# Mutations in a minibinder against a Steinernema carpocapsae retropepsin domain

The binder covers a broad surface of the retropepsins domain-containing protein from Steinernema carpocapsae, made up of several loops, the neighbouring strands and one side of a helix. All the structures and binding effects described here come from computation, and none has been measured.

Target sequence: MIGPGAYCYARLDGDFLKCLVDTGSMITFVLRSAVPQSAKLKKANREAYTANGSKFRFDSKFEGVVTLGPARIKMTIFFVADLQNYHCELLLGTDCLTKLPRGRNVAFDFHTKNLLIGDYAIGLISS

Starting binder, 64 residues: MPPVFPNPKHLRVYELFNELLNAGDDEKKAKKIIKELKKAIKDAGAPEEILDLYILVYLSYRKK

Computed backbone of the complex, before any changes:
């Protein structure tokens, strides 16, 4: 039960993906089905932890461009195959959200069901 | 869907962020939590920019 987290669509390179914007997470990753065909995968050798105390390791990483509304963020994206209970293709953590351009801060508007990136609104979707 | 951290010290950061979001309009409580949050982020080895992000998210959350 984290505070603000929301589902929306975002783009990873050329692909539109169901995305969870998760301010509680620190690492941006994709699930197996959402790895772009163009991705140049490298070994990640990075351990990660969930709030439930579970430990896992990312399989690979690659460089990609996340498009979240008007913002384009070039960044390292991790890949993991085995996590359960995720209803998204792409999870955007604080490693992405701290790279938004100046003036494009994240805000949540639950009344209008929008994620705000600065003054730009992205419609929230159901999980 | 549990959040994902680079190390277990981030659990304290996560807990404090939730407390901040629940502080509402109680500015004394929010300031106290922000001070603790700054320390926890440093202790976890997380980037300092995360504090600024969390404060902005709290302010947007509080306005609803």
């Amino acid at each position: 039960m984290i505070g603000p987290g929301a589902y929306c669509y975002a783009r990873l390179d050329g692909d539109f993906l169901k995305c969870l914007v998760d301010t509680g997470s620190m690492i941006t990753f994709v699930l197996r089905s959402a790895v772009p065909q163009s991705a140049k995968l490298k070994k990640a050798n990075r351990e990660a932890y969930t709030a439930n105390g579970s430990k896992f390791r990312f399989d690979s990483k690659f460089e990609g461009v996340v498009t979240l509304g008007p913002a384009r963020i070039k960044m390292t994206i991790f890949f993991v195959a085995d996590l359960q209970n995720y209803h998204c293709e792409l999870l955007l953590g604080t490693d992405c959200l701290t790279k938004l351009p100046r003036g494009r801060n994240v805000a949540f508007d639950f009344h209008t069901k929008n994620l705000l990136i600065g003054d730009y609104a992205i419609g929230l979707i159901s999980s | 869907m549990p959040p994902v951290f680079p190390n277990p010290k981030h659990l304290r950061v996560y807990e404090l962020f939730n407390e901040l979001l629940n502080a509402g309009d109680d500015e004394k409580k929010a300031k106290k939590i922000i001070k603790e949050l700054k320390k926890a982020i440093k202790d976890a080895g997380a980037p300092e920019e995360i504090l600024d992000l969390y404060i902005l998210v709290y302010l947007s959350y509080r306005k609803k």

The binder's N-terminal loop lies against target residues 24–27 and 49–51. Its first helix meets the target's N-terminus and T23, and its third helix runs from target T94 toward target F110. Each variant is compared with the baseline, the best design so far, which at first is the starting binder.

1. Q: Only variants predicted to improve binding fit the budget. Does F5R with L56F qualify? A: It doesn't; predicted binding goes down. In the baseline, binder F5 shares a backbone hydrogen bond with target Y49 and rests against target T50 and A51, while binder L56 touches target N105. The variant cannot be placed reliably, so neither mutation can be singled out.

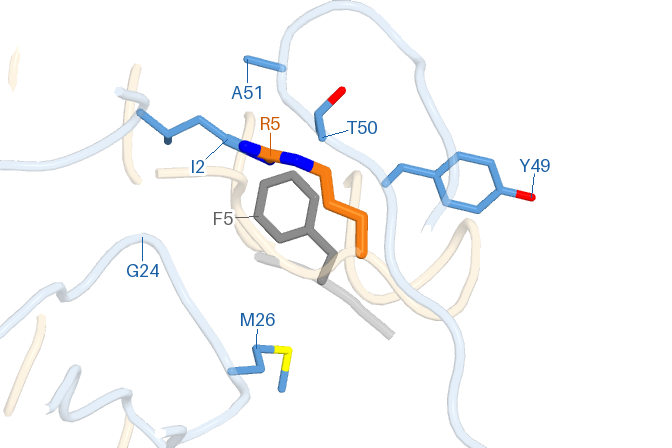
F5R near target Y49, T50 and A51, with the old side chain in gray, the new one in orange and target residues in blue. These views use one predicted model apiece and draw its polar contacts as dashes; some don't hold up in repeat predictions, and the text doesn't count them.

2. Q: Any binding benefit from P8E? A: No benefit and no harm are predicted. Proline and glutamate both lie against target Y49, which suggests that this contact does not need the proline ring. The baseline keeps P8.

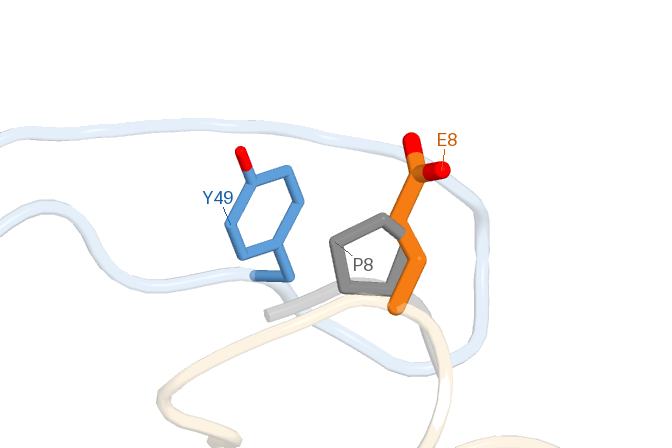
P8E beside target Y49.

3. Q: Does the variant with P2M and P8G hold the target more tightly? A: Seemingly not; its modelled grip stays similar. Binder residue 2 trades packing against target Y86 for a backbone hydrogen bond to it, and reaches target T50 and N52. However, glycine at binder position 8 only grazes target Y49, binder P3 loses target S25, and binder L21 loses target G3. Gains and losses may cancel, and neither mutation is kept.

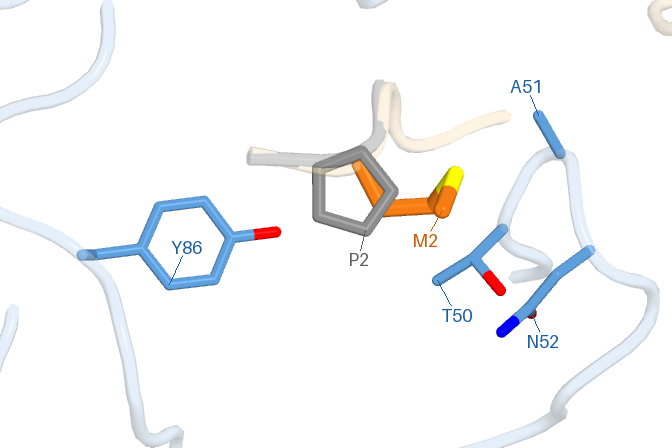
P2M with target T50, N52 and Y86.

4. Q: Should P6E with Y61K be considered a gain-of-binding variant? A: No, it is predicted to lose binding. Binder P6 sits on target M26 and I27, and binder Y61 on target P4 and F110. Charged side chains probably suit these nonpolar patches poorly, though the new pose is too uncertain to show it.

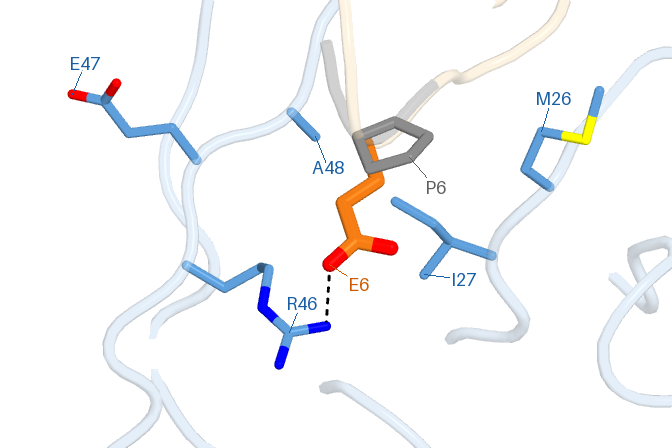
P6E near target M26, I27 and E47.

5. Q: Is the P2I variant predicted to bind less well than the baseline? A: No, comparable binding is predicted. Like methionine, isoleucine reaches target T50 and N52, here with A51 too, and its backbone hydrogen-bonds to target Y86. Possibly offsetting this, binder P3, V4 and I50 lose their packing against target S25, I27 and M26, respectively. The baseline stands.

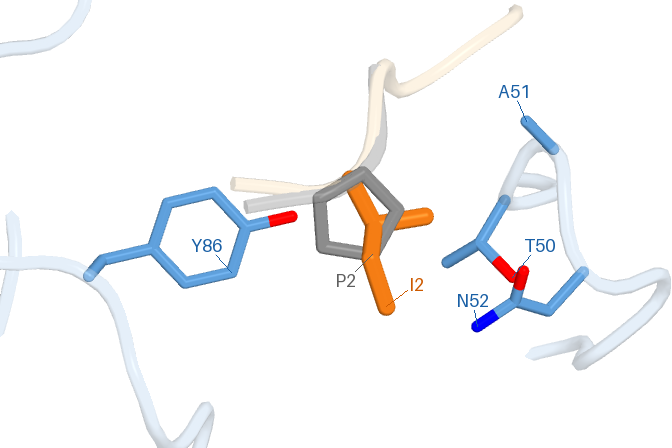
P2I with target T50, A51, N52 and Y86.

6. Q: What's the binding verdict on M1I? A: Indifferent: no real change is predicted. Isoleucine lies against target Y86 as methionine does and adds a backbone hydrogen bond to it, while binder V13 picks up target M26. The added contacts bring no evident advantage, so binder M1 stays.

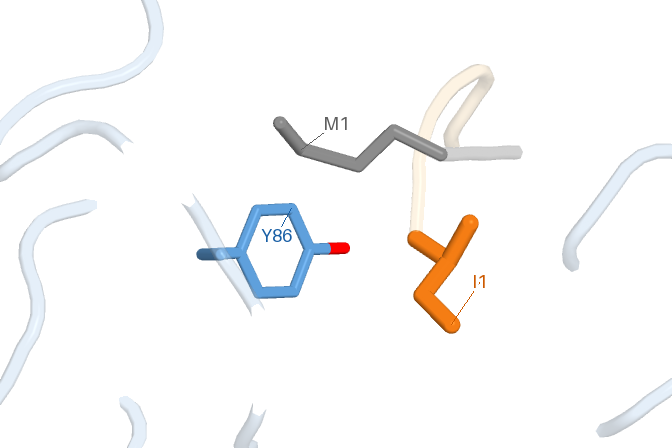
M1I beside target Y86, with the old binder laid onto the new pose.

7. Q: Does F17V with S60I earn a place in a budget reserved for improvements? A: It doesn't; computed binding falls. Binder F17 leans on target T23, and binder S60 on target A107. Valine may be too short for the first site, or branched isoleucine too bulky for the second, but there is no dependable pose to decide between them.

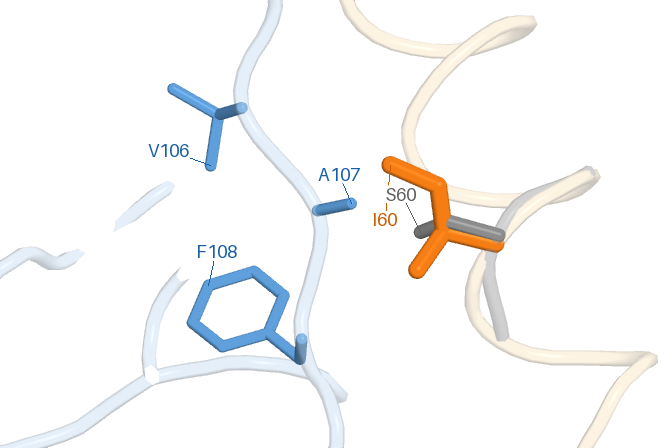
S60I with target V106, A107 and F108, the variant laid onto the earlier design's pose.

8. Q: Any binding benefit from P6R with L21E? A: None; the pair is a predicted liability. Binder P6 covers target M26 and I27, and binder L21 covers target G3 and P4. The new contacts are unresolved, but both mutations bring charge to largely nonpolar sites, where shedding water would probably be costly.

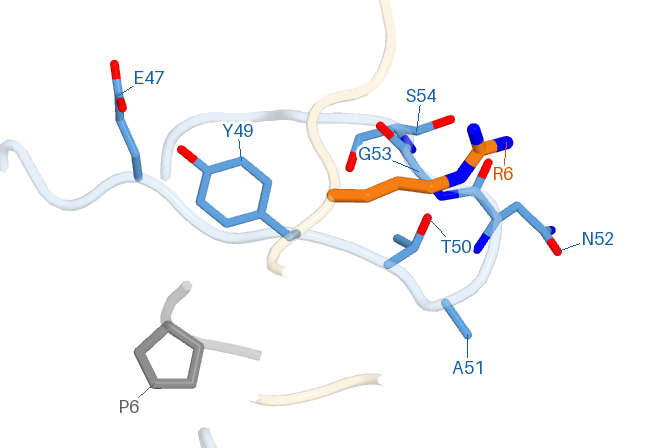
P6R near target E47, Y49 and T50, the variant laid onto the earlier design's pose.

9. Q: Does the variant with H10M and L53N hold on more tightly? A: Seemingly not; its predicted grip loosens. Binder H10 touches target M26, and binder L53 nestles against T94, L97 and T98 of the target helix. Polar asparagine may be a poor substitute for leucine there, although paired mutations and an uncertain pose leave the cause open.

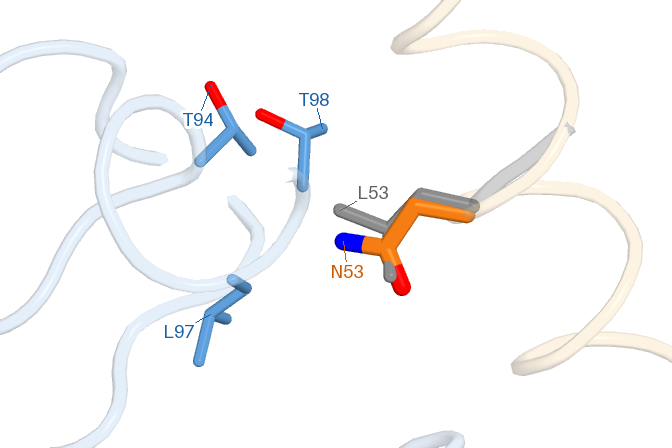
L53N with target T94, L97 and T98, the variant laid onto the earlier design's pose.

10. Q: Does F5I with P6D count as a gain-of-binding variant? A: No, it is expected to lose binding. The binder gives up an aromatic ring beside target T50 and A51, and puts an acid where proline meets target M26 and I27. No trustworthy pose emerges; poorer packing and a floppier loop are both plausible.

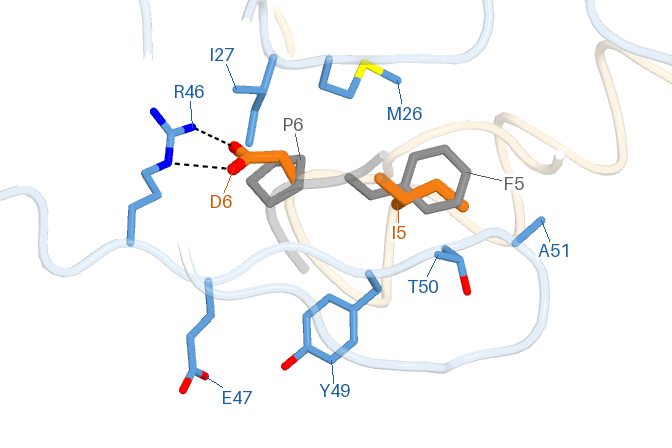
F5I and P6D with target M26, I27, Y49, T50 and A51.

11. Q: Would the L53Y variant be expected to bind less well than the baseline? A: Yes, weaker binding is expected. Binder L53 fits against target T94, L97 and T98, whereas the tyrosine variant has no clear placement. This single mutation suggests that the site prefers a moderately sized aliphatic side chain, consistent with the variant containing L53N.

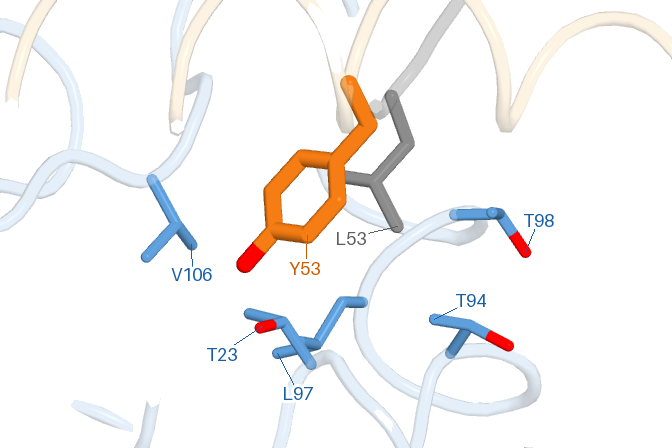
L53Y among target T23, T94, L97 and T98.

12. Q: What's the binding verdict on F17Y with A44I? A: Favorable: much stronger predicted binding, and both mutations enter the baseline. Binder Y17 keeps the contact with target T23, adds a hydrogen bond to it, and reaches target P4 and G24. Binder residue 44 has no lasting target contact before or after, so tyrosine is the likelier contributor, though it is not tested alone. Elsewhere, binder L53 shifts from target T94 to T23 and binder S60 gains target F108, while binder Y14 loses target I2 and binder N18 loses its hydrogen bond to target G3.

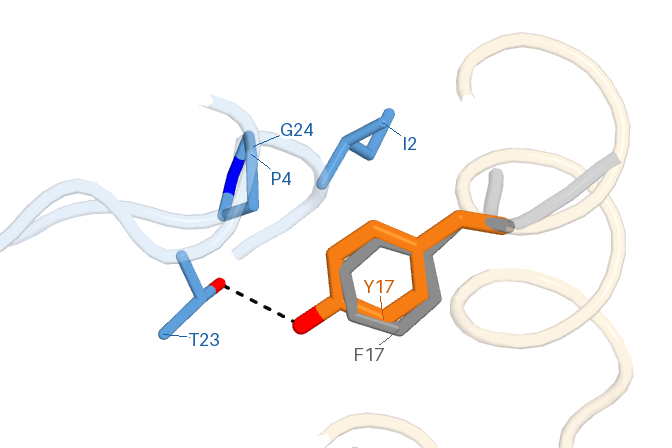
F17Y with target P4, T23 and G24.

13. Q: On this baseline, does P6E with Y61K qualify as an improvement worth paying for? A: It doesn't; predicted binding drops sharply. Binder P6 still covers target M26 and I27. Binder Y61 now touches target M1, F108 and F110 and hydrogen-bonds to the backbone of target G3. As in variant 4, the pose is unreliable, and charge on nonpolar patches is a likely cause.

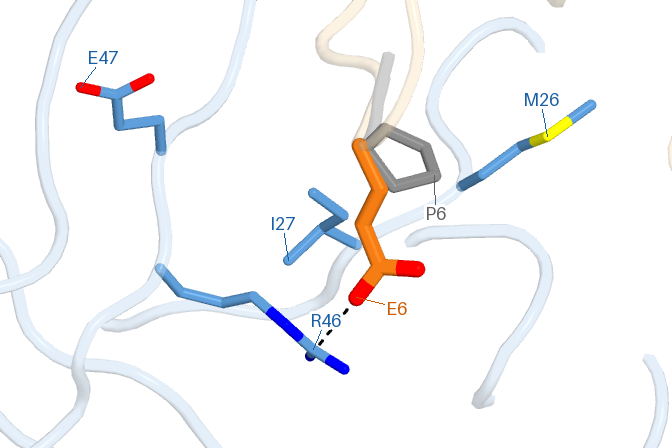
P6E near target M26, I27, R46 and E47.

14. Q: Any binding benefit from H10G with L56R? A: Yes, a predicted benefit, and both are carried forward. Glycine gives up histidine's contact with target M26, which binder V13 now meets, and arginine lies against target N105 as leucine does. Binder P2 gains target T50 and takes over from binder M1 in making a backbone hydrogen bond to target Y86. These small shifts do not clearly explain the gain or assign it to either mutation.

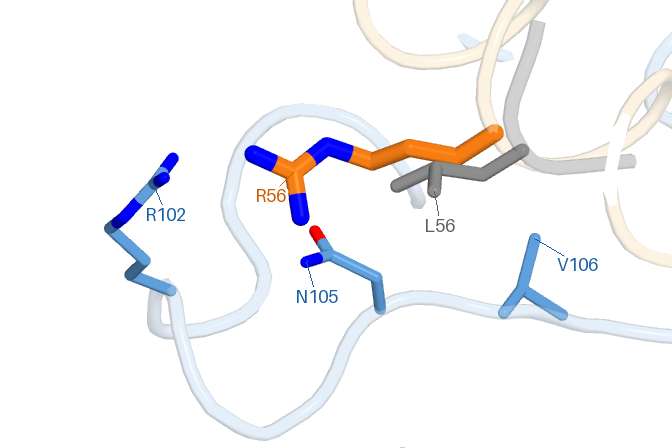
L56R with target R102, N105 and V106.

15. Q: Does the F5Y variant hold the target more tightly? A: Seemingly not; its modelled grip loosens. Tyrosine retains the contact with target M26 and the backbone hydrogen bond with target Y49, but loses target T50 and A51. Binder P2 also stops packing against target Y86. The added hydroxyl may keep the ring from settling into its site.

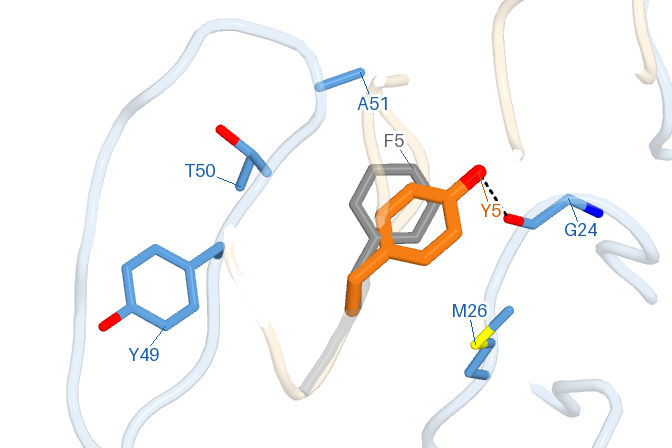
F5Y with target M26, Y49, T50 and A51.

16. Q: Should K64Q be considered a gain-of-binding variant? A: Yes, it is predicted to gain binding and becomes the baseline. Binder K64 has no stable target contact by this stage. Glutamine lies against target D109 and F110 and hydrogen-bonds to the backbone of target F108 and F110. Its amide can both donate and accept hydrogen bonds, which probably suits exposed backbone better than lysine's amine does.

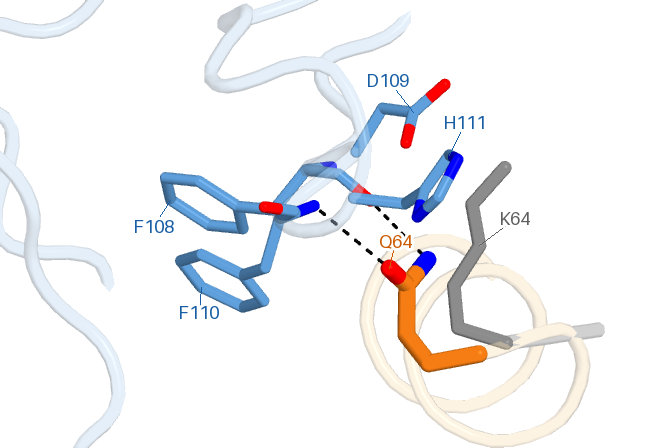
K64Q with target F108, D109 and F110.

17. Q: Is the Y14M variant expected to bind less well than the baseline? A: Yes, far weaker binding is predicted. Binder Y14 spans target G24 and A51, whereas methionine touches target G24 and P4 and leaves A51. The rigid ring may bridge two target loops in a way that a flexible chain cannot.

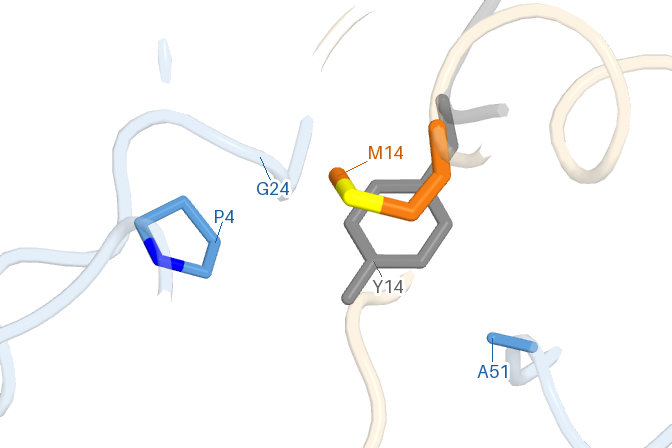
Y14M with target P4, G24 and A51.

18. Q: What's the binding verdict on M1R with Y17V? A: Unfavorable: much weaker computed binding. Arginine keeps target Y86 but exchanges target N85 and H87 for L20. Valine merely brushes target P4 and loses target T23 and G24, hydrogen bond included. Binder P3 and Y14 lose target S25 and G24, respectively, while binder L53 and Y54 rearrange around target T23 and T94. Losing the ring at binder position 17 could explain both this and variant 7, though neither isolates it.

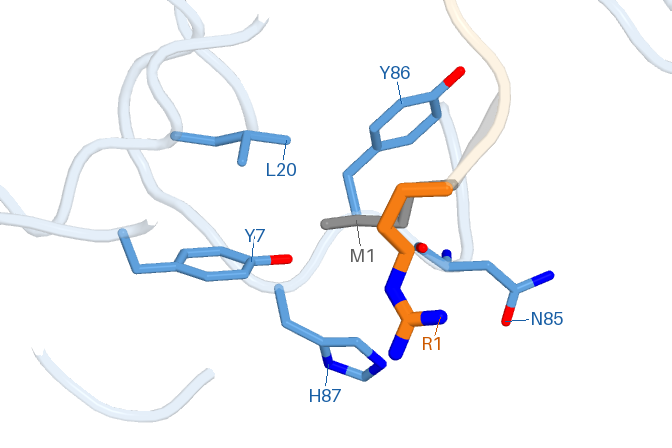
M1R with target L20, N85, Y86 and H87.

19. Q: With funds only for stronger predicted binders, does N7I with L21V qualify? A: It doesn't; predicted binding falls steeply. Binder N7 only skims target Y49, and isoleucine there finds no steady partner. Valine loses leucine's contact with target P4 and just grazes target A121. Binder M1 and P2 lose target Y86 and N52, respectively, and binder P3 loses its backbone hydrogen bond with target A51. Either mutation might be unsettling the binder's N-terminal loop.

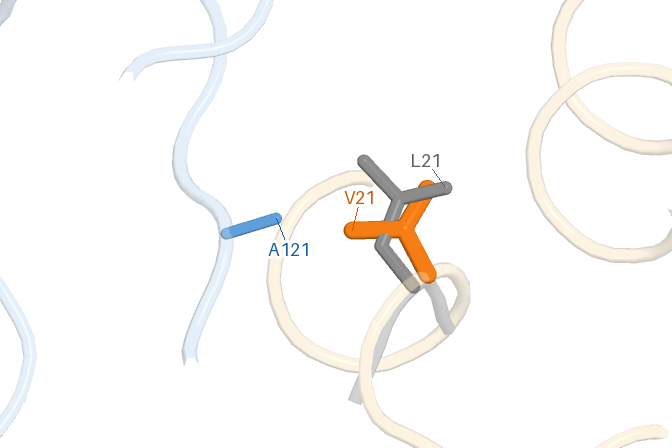
L21V with target A121, the old binder laid onto the new pose.

The best design overall is variant 16, which carries H10G, F17Y, A44I, L56R and K64Q. It is predicted to bind far better than the start, and its interface is modelled with confidence.

Final sequence: MPPVFPNPKGLRVYELYNELLNAGDDEKKAKKIIKELKKAIKDIGAPEEILDLYIRVYLSYRKQ

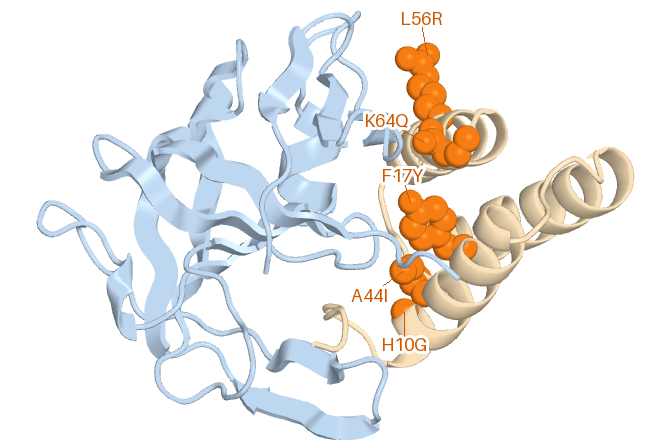
The final complex, with the target in pale blue, the binder in pale orange and the side chains that differ from the start as orange spheres.

Against this target, the predictions favor a binder loop whose P3, V4 and F5 pair their backbones with target A51, M26 and Y49. Phenylalanine is preferred to tyrosine at binder position 5, and P6 supplies nonpolar cover for target M26 and I27. Binder positions 1, 2 and 8 tolerate some substitution without predicted gain.

In the binder's first helix, they favor tyrosine at 14 to span target G24 and A51, tyrosine at 17 to hydrogen-bond with target T23, and leucine at 21 against target P4. Toward the binder's C-terminus, they favor leucine at 53 against the target helix, an aromatic ring at 61 beside target F108 and F110, and glutamine at 64 to engage the backbone there. Binder G10, R56 and I44, which touches target M26 in the final model, belong to the favored design, but their separate contributions are unknown.

The predictions argue against tyrosine at binder position 5 or 53 and methionine at 14. On the less direct evidence of paired mutations, they also discourage charge at binder positions 6, 21 and 61, and shortening 17 or 21 to valine.